# Designing a minibinder against a Clostridium DUF2922 protein

The target was a DUF2922 domain-containing protein from Clostridium, possibly a single domain of it.

Target sequence: MQKSLKLVFLDNKGDKQSIIIPEVKEDITSAEIRNLADVILQNNVFGDEIRSLVKTVEAALTSKDVTTIVF

Starting binder sequence: SSKKFDETVDRVISGAIYIMPVTQPEPISDKEKEQMYNALFEFVLEIKKGFDSEEAFFKKYPPEVLGQIVINAAVEVYKEVKAANQ

All structures and binding changes described here are computational predictions, not experimental observations.

## The strand edge and the flanking loops

The first mutant was Q68I, in helix 4 of the binder. Q68 lay against target I20, a strand residue, and hydrogen-bonded to its backbone. The mutation was expected to weaken the complex greatly, and the starting design remained the incumbent. The mutant could not be placed reliably on the target. Isoleucine cannot hydrogen-bond through its side chain, so the strand edge probably lost an important polar partner.

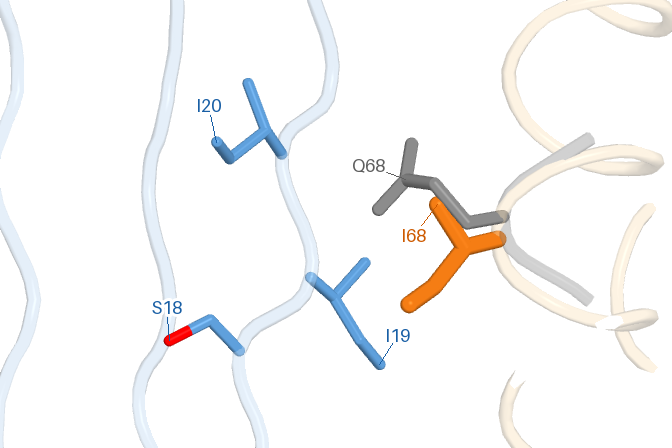
Q68I beside target S18, I19 and I20, with the old side chain in gray, the new one in orange and target residues in blue. The close-ups each come from a single predicted structure, whose polar contacts are dashed; some don't hold up in repeat predictions, and the text doesn't count them.

P63R changed a helix 4 proline that only grazed the target's F46–D48 loop. This mutant was predicted to bind on par with the incumbent, and it was not kept. The arginine packed against target G47 and D48 and hydrogen-bonded to the G47 backbone. Binder V12, Y18 and T23 lost hydrophobic contacts, however, which may have offset the gain.

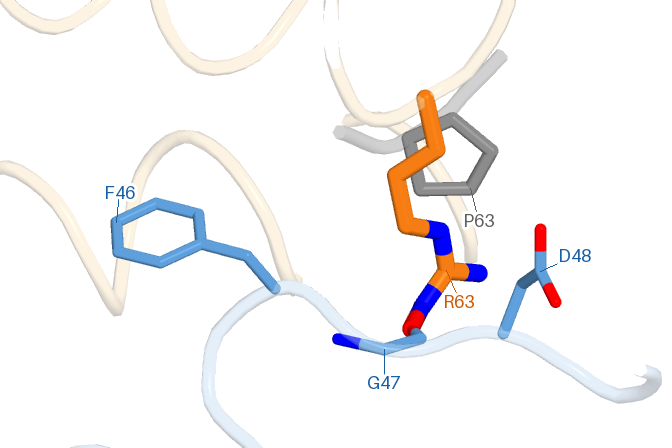
P63R with target F46, G47 and D48.

Q24T altered the loop after binder helix 1, where Q24 hydrogen-bonded to the backbone of target E23. For Q24T, predicted binding was far lower. The threonine merely brushed target K25, and binder Y18 slipped off target L36. Although polar, threonine was probably too short to reach the backbone as glutamine had.

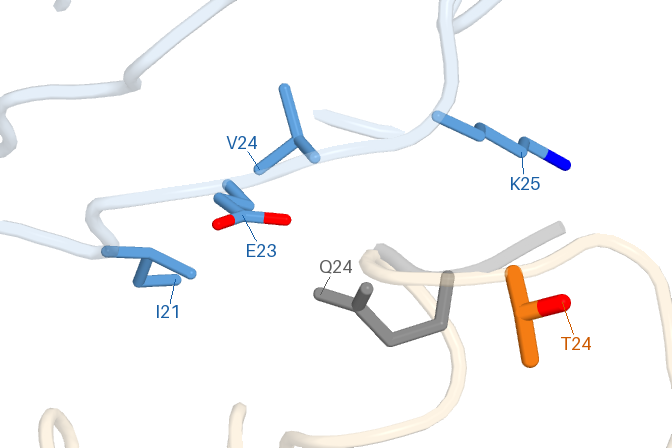
Q24T with target I21, E23, V24 and K25.

R11K replaced a helix 1 arginine that hydrogen-bonded to the backbone of target G47. It was expected to leave the complex about as stable as before, so R11 stayed. The lysine kept that bond, also reached the backbone of target N44, and packed against target V45. Either long, positive side chain seemed able to serve this loop's carbonyls.

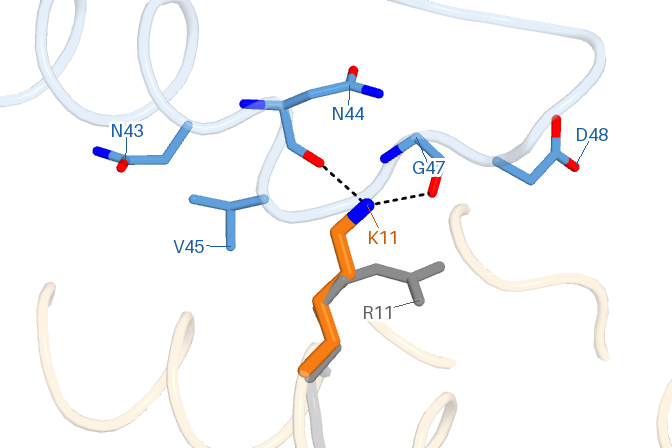
R11K with target N43, N44, V45, G47 and D48.

P25F changed a binder loop proline that rested against target K25. The mutant was predicted to bind much more weakly than the incumbent. The phenylalanine still touched target K25, but binder T23 lost its backbone hydrogen bond to that residue, and binder Y18 left target L36. The bulky ring may have pushed the two backbones out of register.

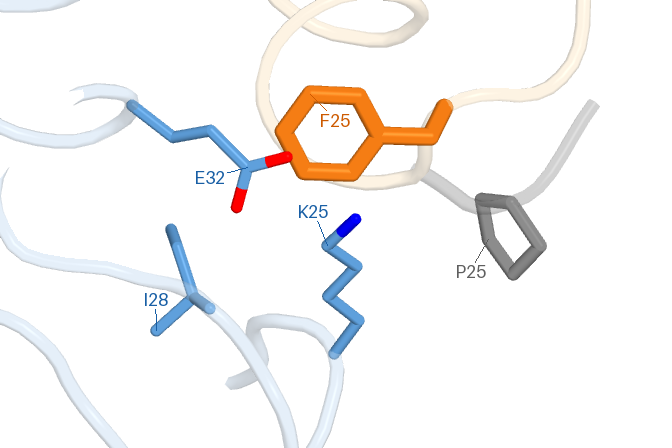
P25F with target K25, I28 and E32, the old binder being laid onto the new pose.

P25K exchanged the same proline, with its contact to target K25, for lysine. Here predicted binding was steady, and the proline was retained. The new side chain hardly met the target, but binder T23 kept its backbone bond. Proline itself therefore seemed dispensable, and a flexible residue apparently avoided the disturbance caused by a rigid aromatic one.

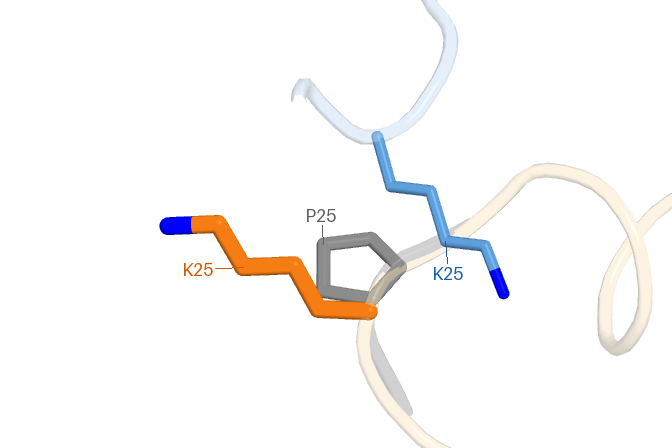
P25K with target K25.

## The hydrophobic face of helices 1 and 4

Y18R/I71R/V75E placed charges at three binder positions. Y18 had packed against target L36 and V39, I71 against target I21 and F46, and V75 against target P22 and E23. The combination was expected to weaken the complex severely, and no dependable binding arrangement emerged. Burying charge against nonpolar surface is costly, and binder E75 might also have repelled target E23, but the blame could not be apportioned.

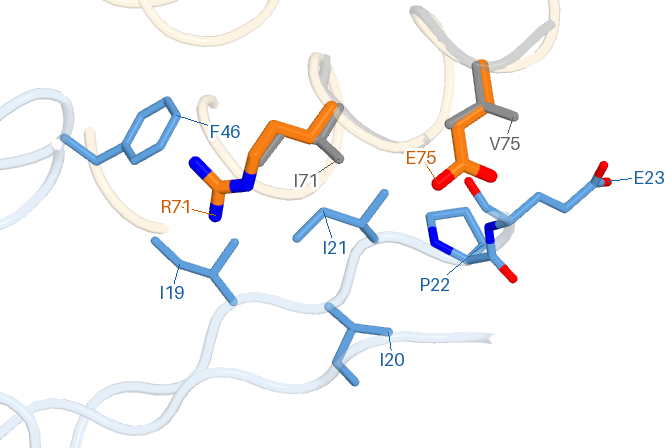
I71R and V75E, with the mutant laid onto the earlier design's pose, near target I19–E23 and F46.

Y18F removed only the hydroxyl from the binder ring that lay on target L36 and V39. This mutant was predicted to match the incumbent in binding, and it was not adopted. The phenylalanine held on to target V39, though not L36, suggesting that the hydroxyl contributed little in this design.

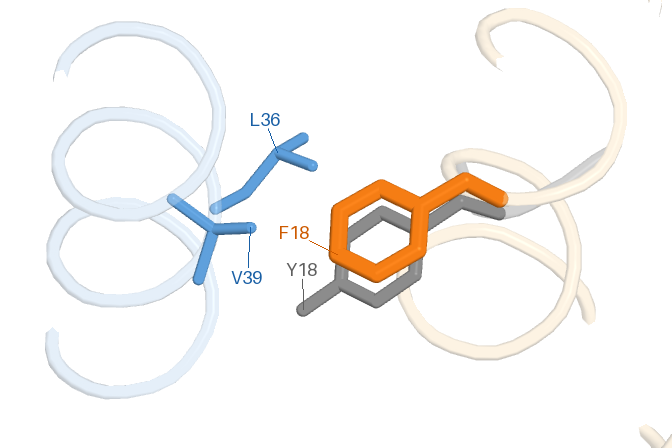
Y18F with target L36 and V39.

In R11Y/A16Y/E64Q, the original binder residues all lay near one target loop: R11 bonded to the G47 backbone, A16 grazed F46, and E64 sat near the like-charged D48. For this mutant, predicted binding was lower. Binder Q64 hydrogen-bonded to target D48, Y11 bonded to the target N44 backbone instead of G47, and Y16 still scarcely touched the target. Meanwhile binder V12 lost target F46, and binder Y18 and V22 lost target L36. The lost packing may have outweighed the relief of repulsion, although no single mutation could be held responsible.

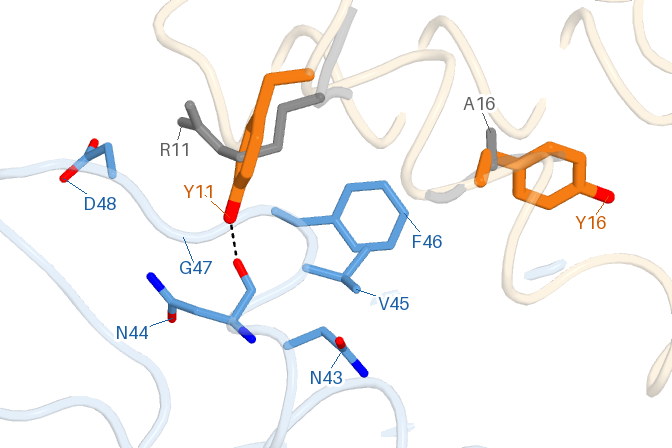
R11Y and A16Y along the target segment from N43 to D48.

K4H changed a helix 1 lysine that had no persistent contact with the target. It was expected to leave the complex essentially unchanged and was set aside. The histidine made no lasting contact either. Binder R11 and E64 gained hydrogen bonds to the backbones of target N44 and F46, respectively, without evident benefit.

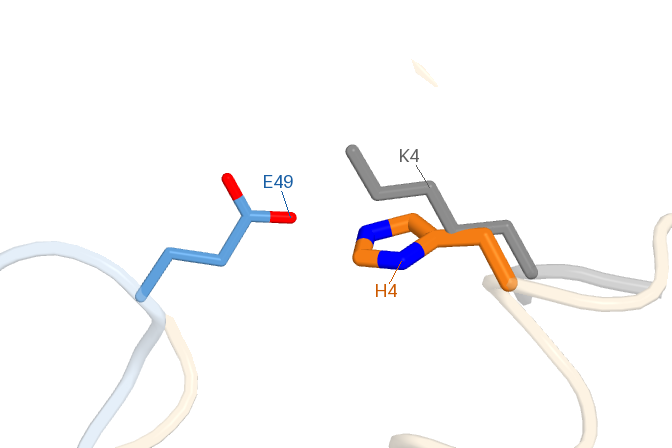
K4H with target E49.

K4R/I71F/N72D combined a mutation at the uninvolved binder K4 with two in helix 4, where I71 packed against target I21 and F46 and N72 skimmed target I20 and P22. The mutant was predicted to bind far more weakly than the incumbent. Binder R4 formed a salt bridge with target D48, and D72 remained marginal. F71 shifted onto target I19 and V45, while binder V12 and I19 both lost target F46. Crowding by the new ring was a plausible cause, though it was not isolated.

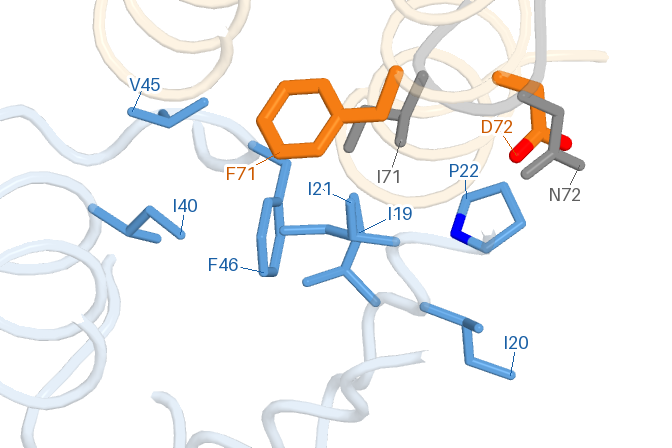
I71F and N72D with target I19–P22, I40, V45 and F46.

R11D/E64N/I71F again replaced binder I71, which touched target I21 and F46, along with R11, bonded to target G47, and E64, close to target D48. Predicted binding was much lower. Binder D11 lost hold of the target, N64 hydrogen-bonded to target Q17, and F71 packed against target I19 and F46 but not I21. Both I71F mutants had thus lost the contact between position 71 and target I21. Here, however, aspartate's inability to donate hydrogen bonds to the loop offered another explanation.

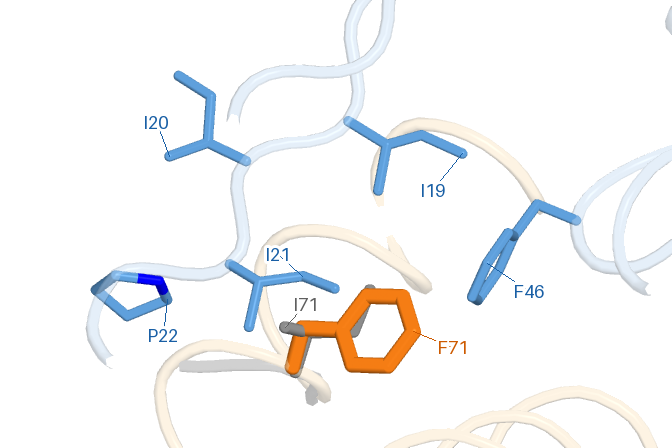
I71F with target I19–P22 and F46.

I71V trimmed the same binder side chain, between target I21 and F46, by one carbon. It was expected to leave the strength of the complex about the same, and I71 stayed. The valine kept both contacts and also touched target I19, as did binder Q68. A compact, branched hydrophobic residue appeared to be sufficient.

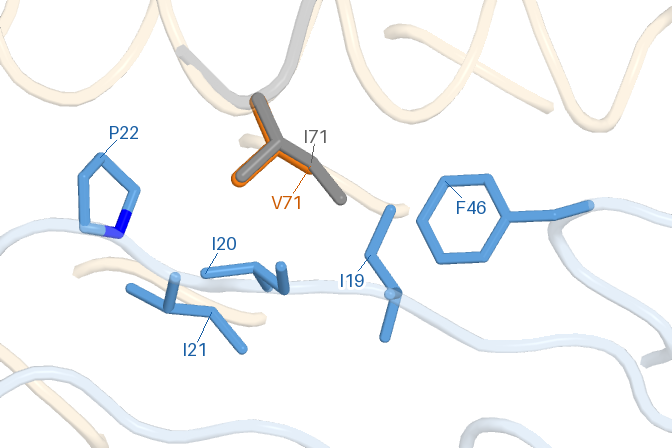
I71V with target I19–P22 and F46.

T23I changed the end of binder helix 1, where T23 packed against target I21 and V24 and shared a backbone hydrogen bond with target K25. The mutant was predicted to bind more weakly than the incumbent. The isoleucine preserved these contacts and reached target L36, but binder Y18 lost L36 and binder I19 lost target F46. The larger residue probably gained its contact at its neighbours' expense.

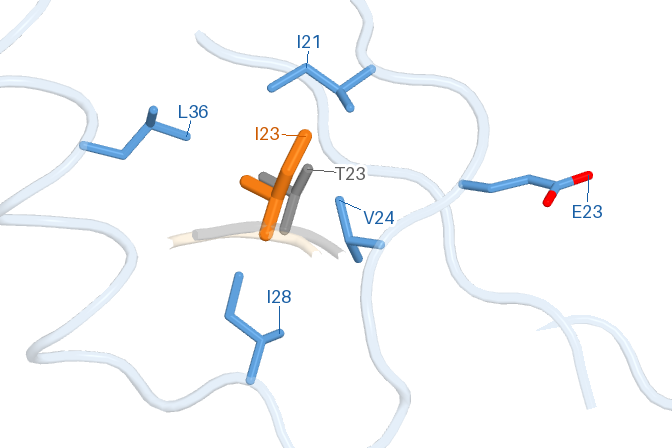
T23I with target I21, E23, V24, I28 and L36.

## The margins of the interface

P21A/K31D/K48L changed one binder residue in helix 1 and two in helix 2, none in steady contact with the target. For this mutant, predicted binding was higher, and it became the incumbent. The new residues also stayed clear of the target, but binder T23 now packed against target I28, and binder R11 gained contacts with target N44 and V45. Direct contacts by the mutated residues could not explain the result. Removing a helix-distorting proline may have settled helix 1, but none of the three mutations was tested alone.

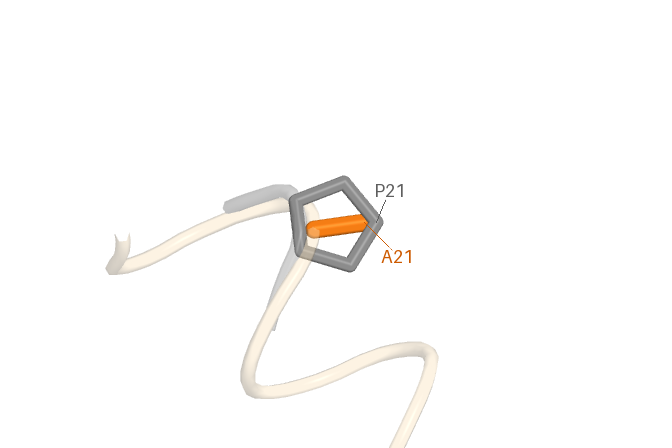
P21A, with no target residue near enough to be drawn.

V12A/N72S/V75A shortened three side chains of the new incumbent. Binder V12 had packed against target F46, N72 had grazed target I20 and P22, and V75 had packed against target P22 and E23. The combination was expected to weaken the complex and was discarded. Binder A12 and S72 made no steady contact, and A75 only just reached target P22. The lost valine packing was the likeliest cause, though the individual effects were not separated.

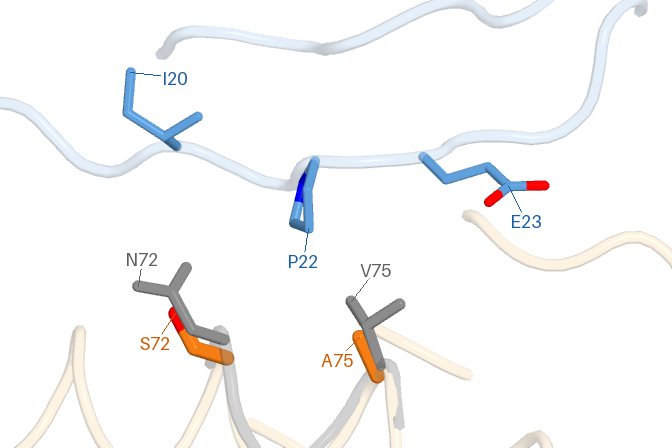
V75A and N72S with target I20, P22 and E23.

E64L replaced a helix 4 glutamate that, in the incumbent, shared a backbone hydrogen bond with target F46. The mutant was predicted to bind more strongly, and it became the new incumbent. The leucine preserved the backbone bond and packed against target Q17, I19 and F46. It probably extended the hydrophobic interface while removing an acid from an acidic neighbourhood. Glutamine and asparagine had also removed that charge, but they lacked such packing and had appeared only alongside other mutations.

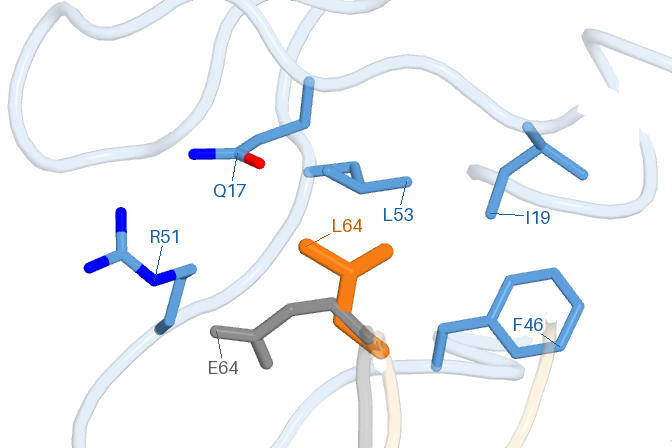
E64L with target Q17, I19, F46, R51 and L53.

E76I removed a helix 4 glutamate lying near the like-charged target E23. For E76I, predicted binding held steady, and the incumbent stood. The isoleucine found no lasting contact. The repulsion had probably been mild, perhaps because it was exposed to solvent and binder K79 paired with target E23.

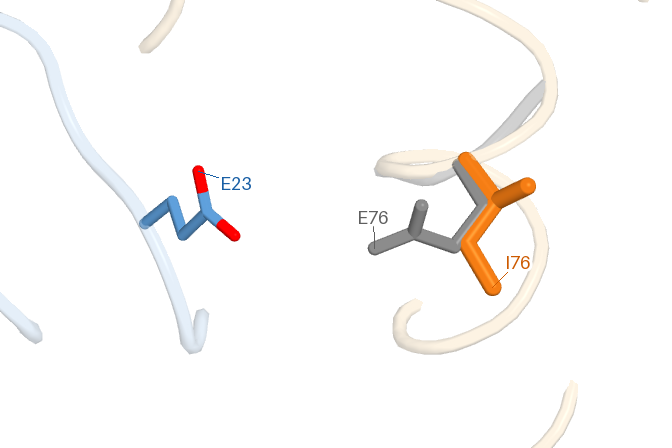
E76I with target E23.

## The resulting complex

The best design carried P21A/K31D/K48L/E64L. It was predicted to bind far better than the starting design, with a confidently modelled interface.

Final binder sequence: SSKKFDETVDRVISGAIYIMAVTQPEPISDDEKEQMYNALFEFVLEILKGFDSEEAFFKKYPPLVLGQIVINAAVEVYKEVKAANQ

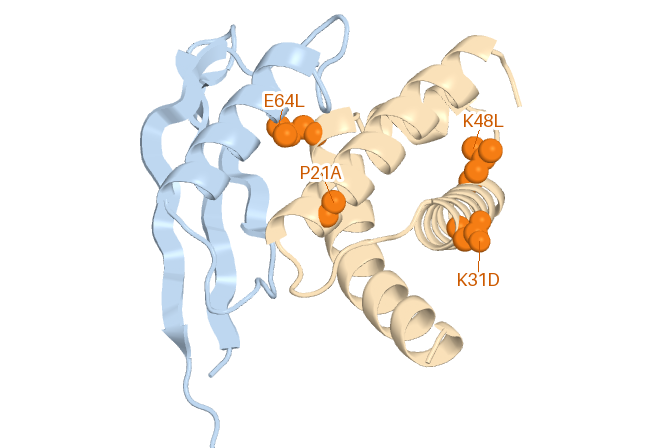
The whole final complex, with the target in pale blue, the binder in pale orange and the side chains that differ from the start as orange spheres.

## What the target wants from a binder

The predictions favored close-fitting nonpolar side chains over the surface formed by target I19, I21, L36, V39 and F46. Binder V12, Y18, I19, V22, L64 and I71 covered this surface, with V75 against target P22. Position 18 accepted either tyrosine or phenylalanine, position 71 accepted isoleucine or valine, and leucine at 64 was the only single mutation predicted to improve binding.

Around that surface, the predictions favored hydrogen bonds to the target's backbone. These came from glutamines at binder positions 24 and 68, arginine or lysine at 11, and the main chain at 23, where threonine was preferred to isoleucine. Binder K79 formed a salt bridge with target E23, but its contribution was never tested.

The predictions disfavored replacing either glutamine with the shorter, branched residues tried, and adding hydrophobic bulk at 23 or 25. Combinations that charged the hydrophobic face, shortened the valines at 12 and 75, or placed phenylalanine at 71 also fared poorly. Removing a like charge at 76 brought no predicted gain, whereas the P21A/K31D/K48L combination suggested that positions outside the interface could still matter.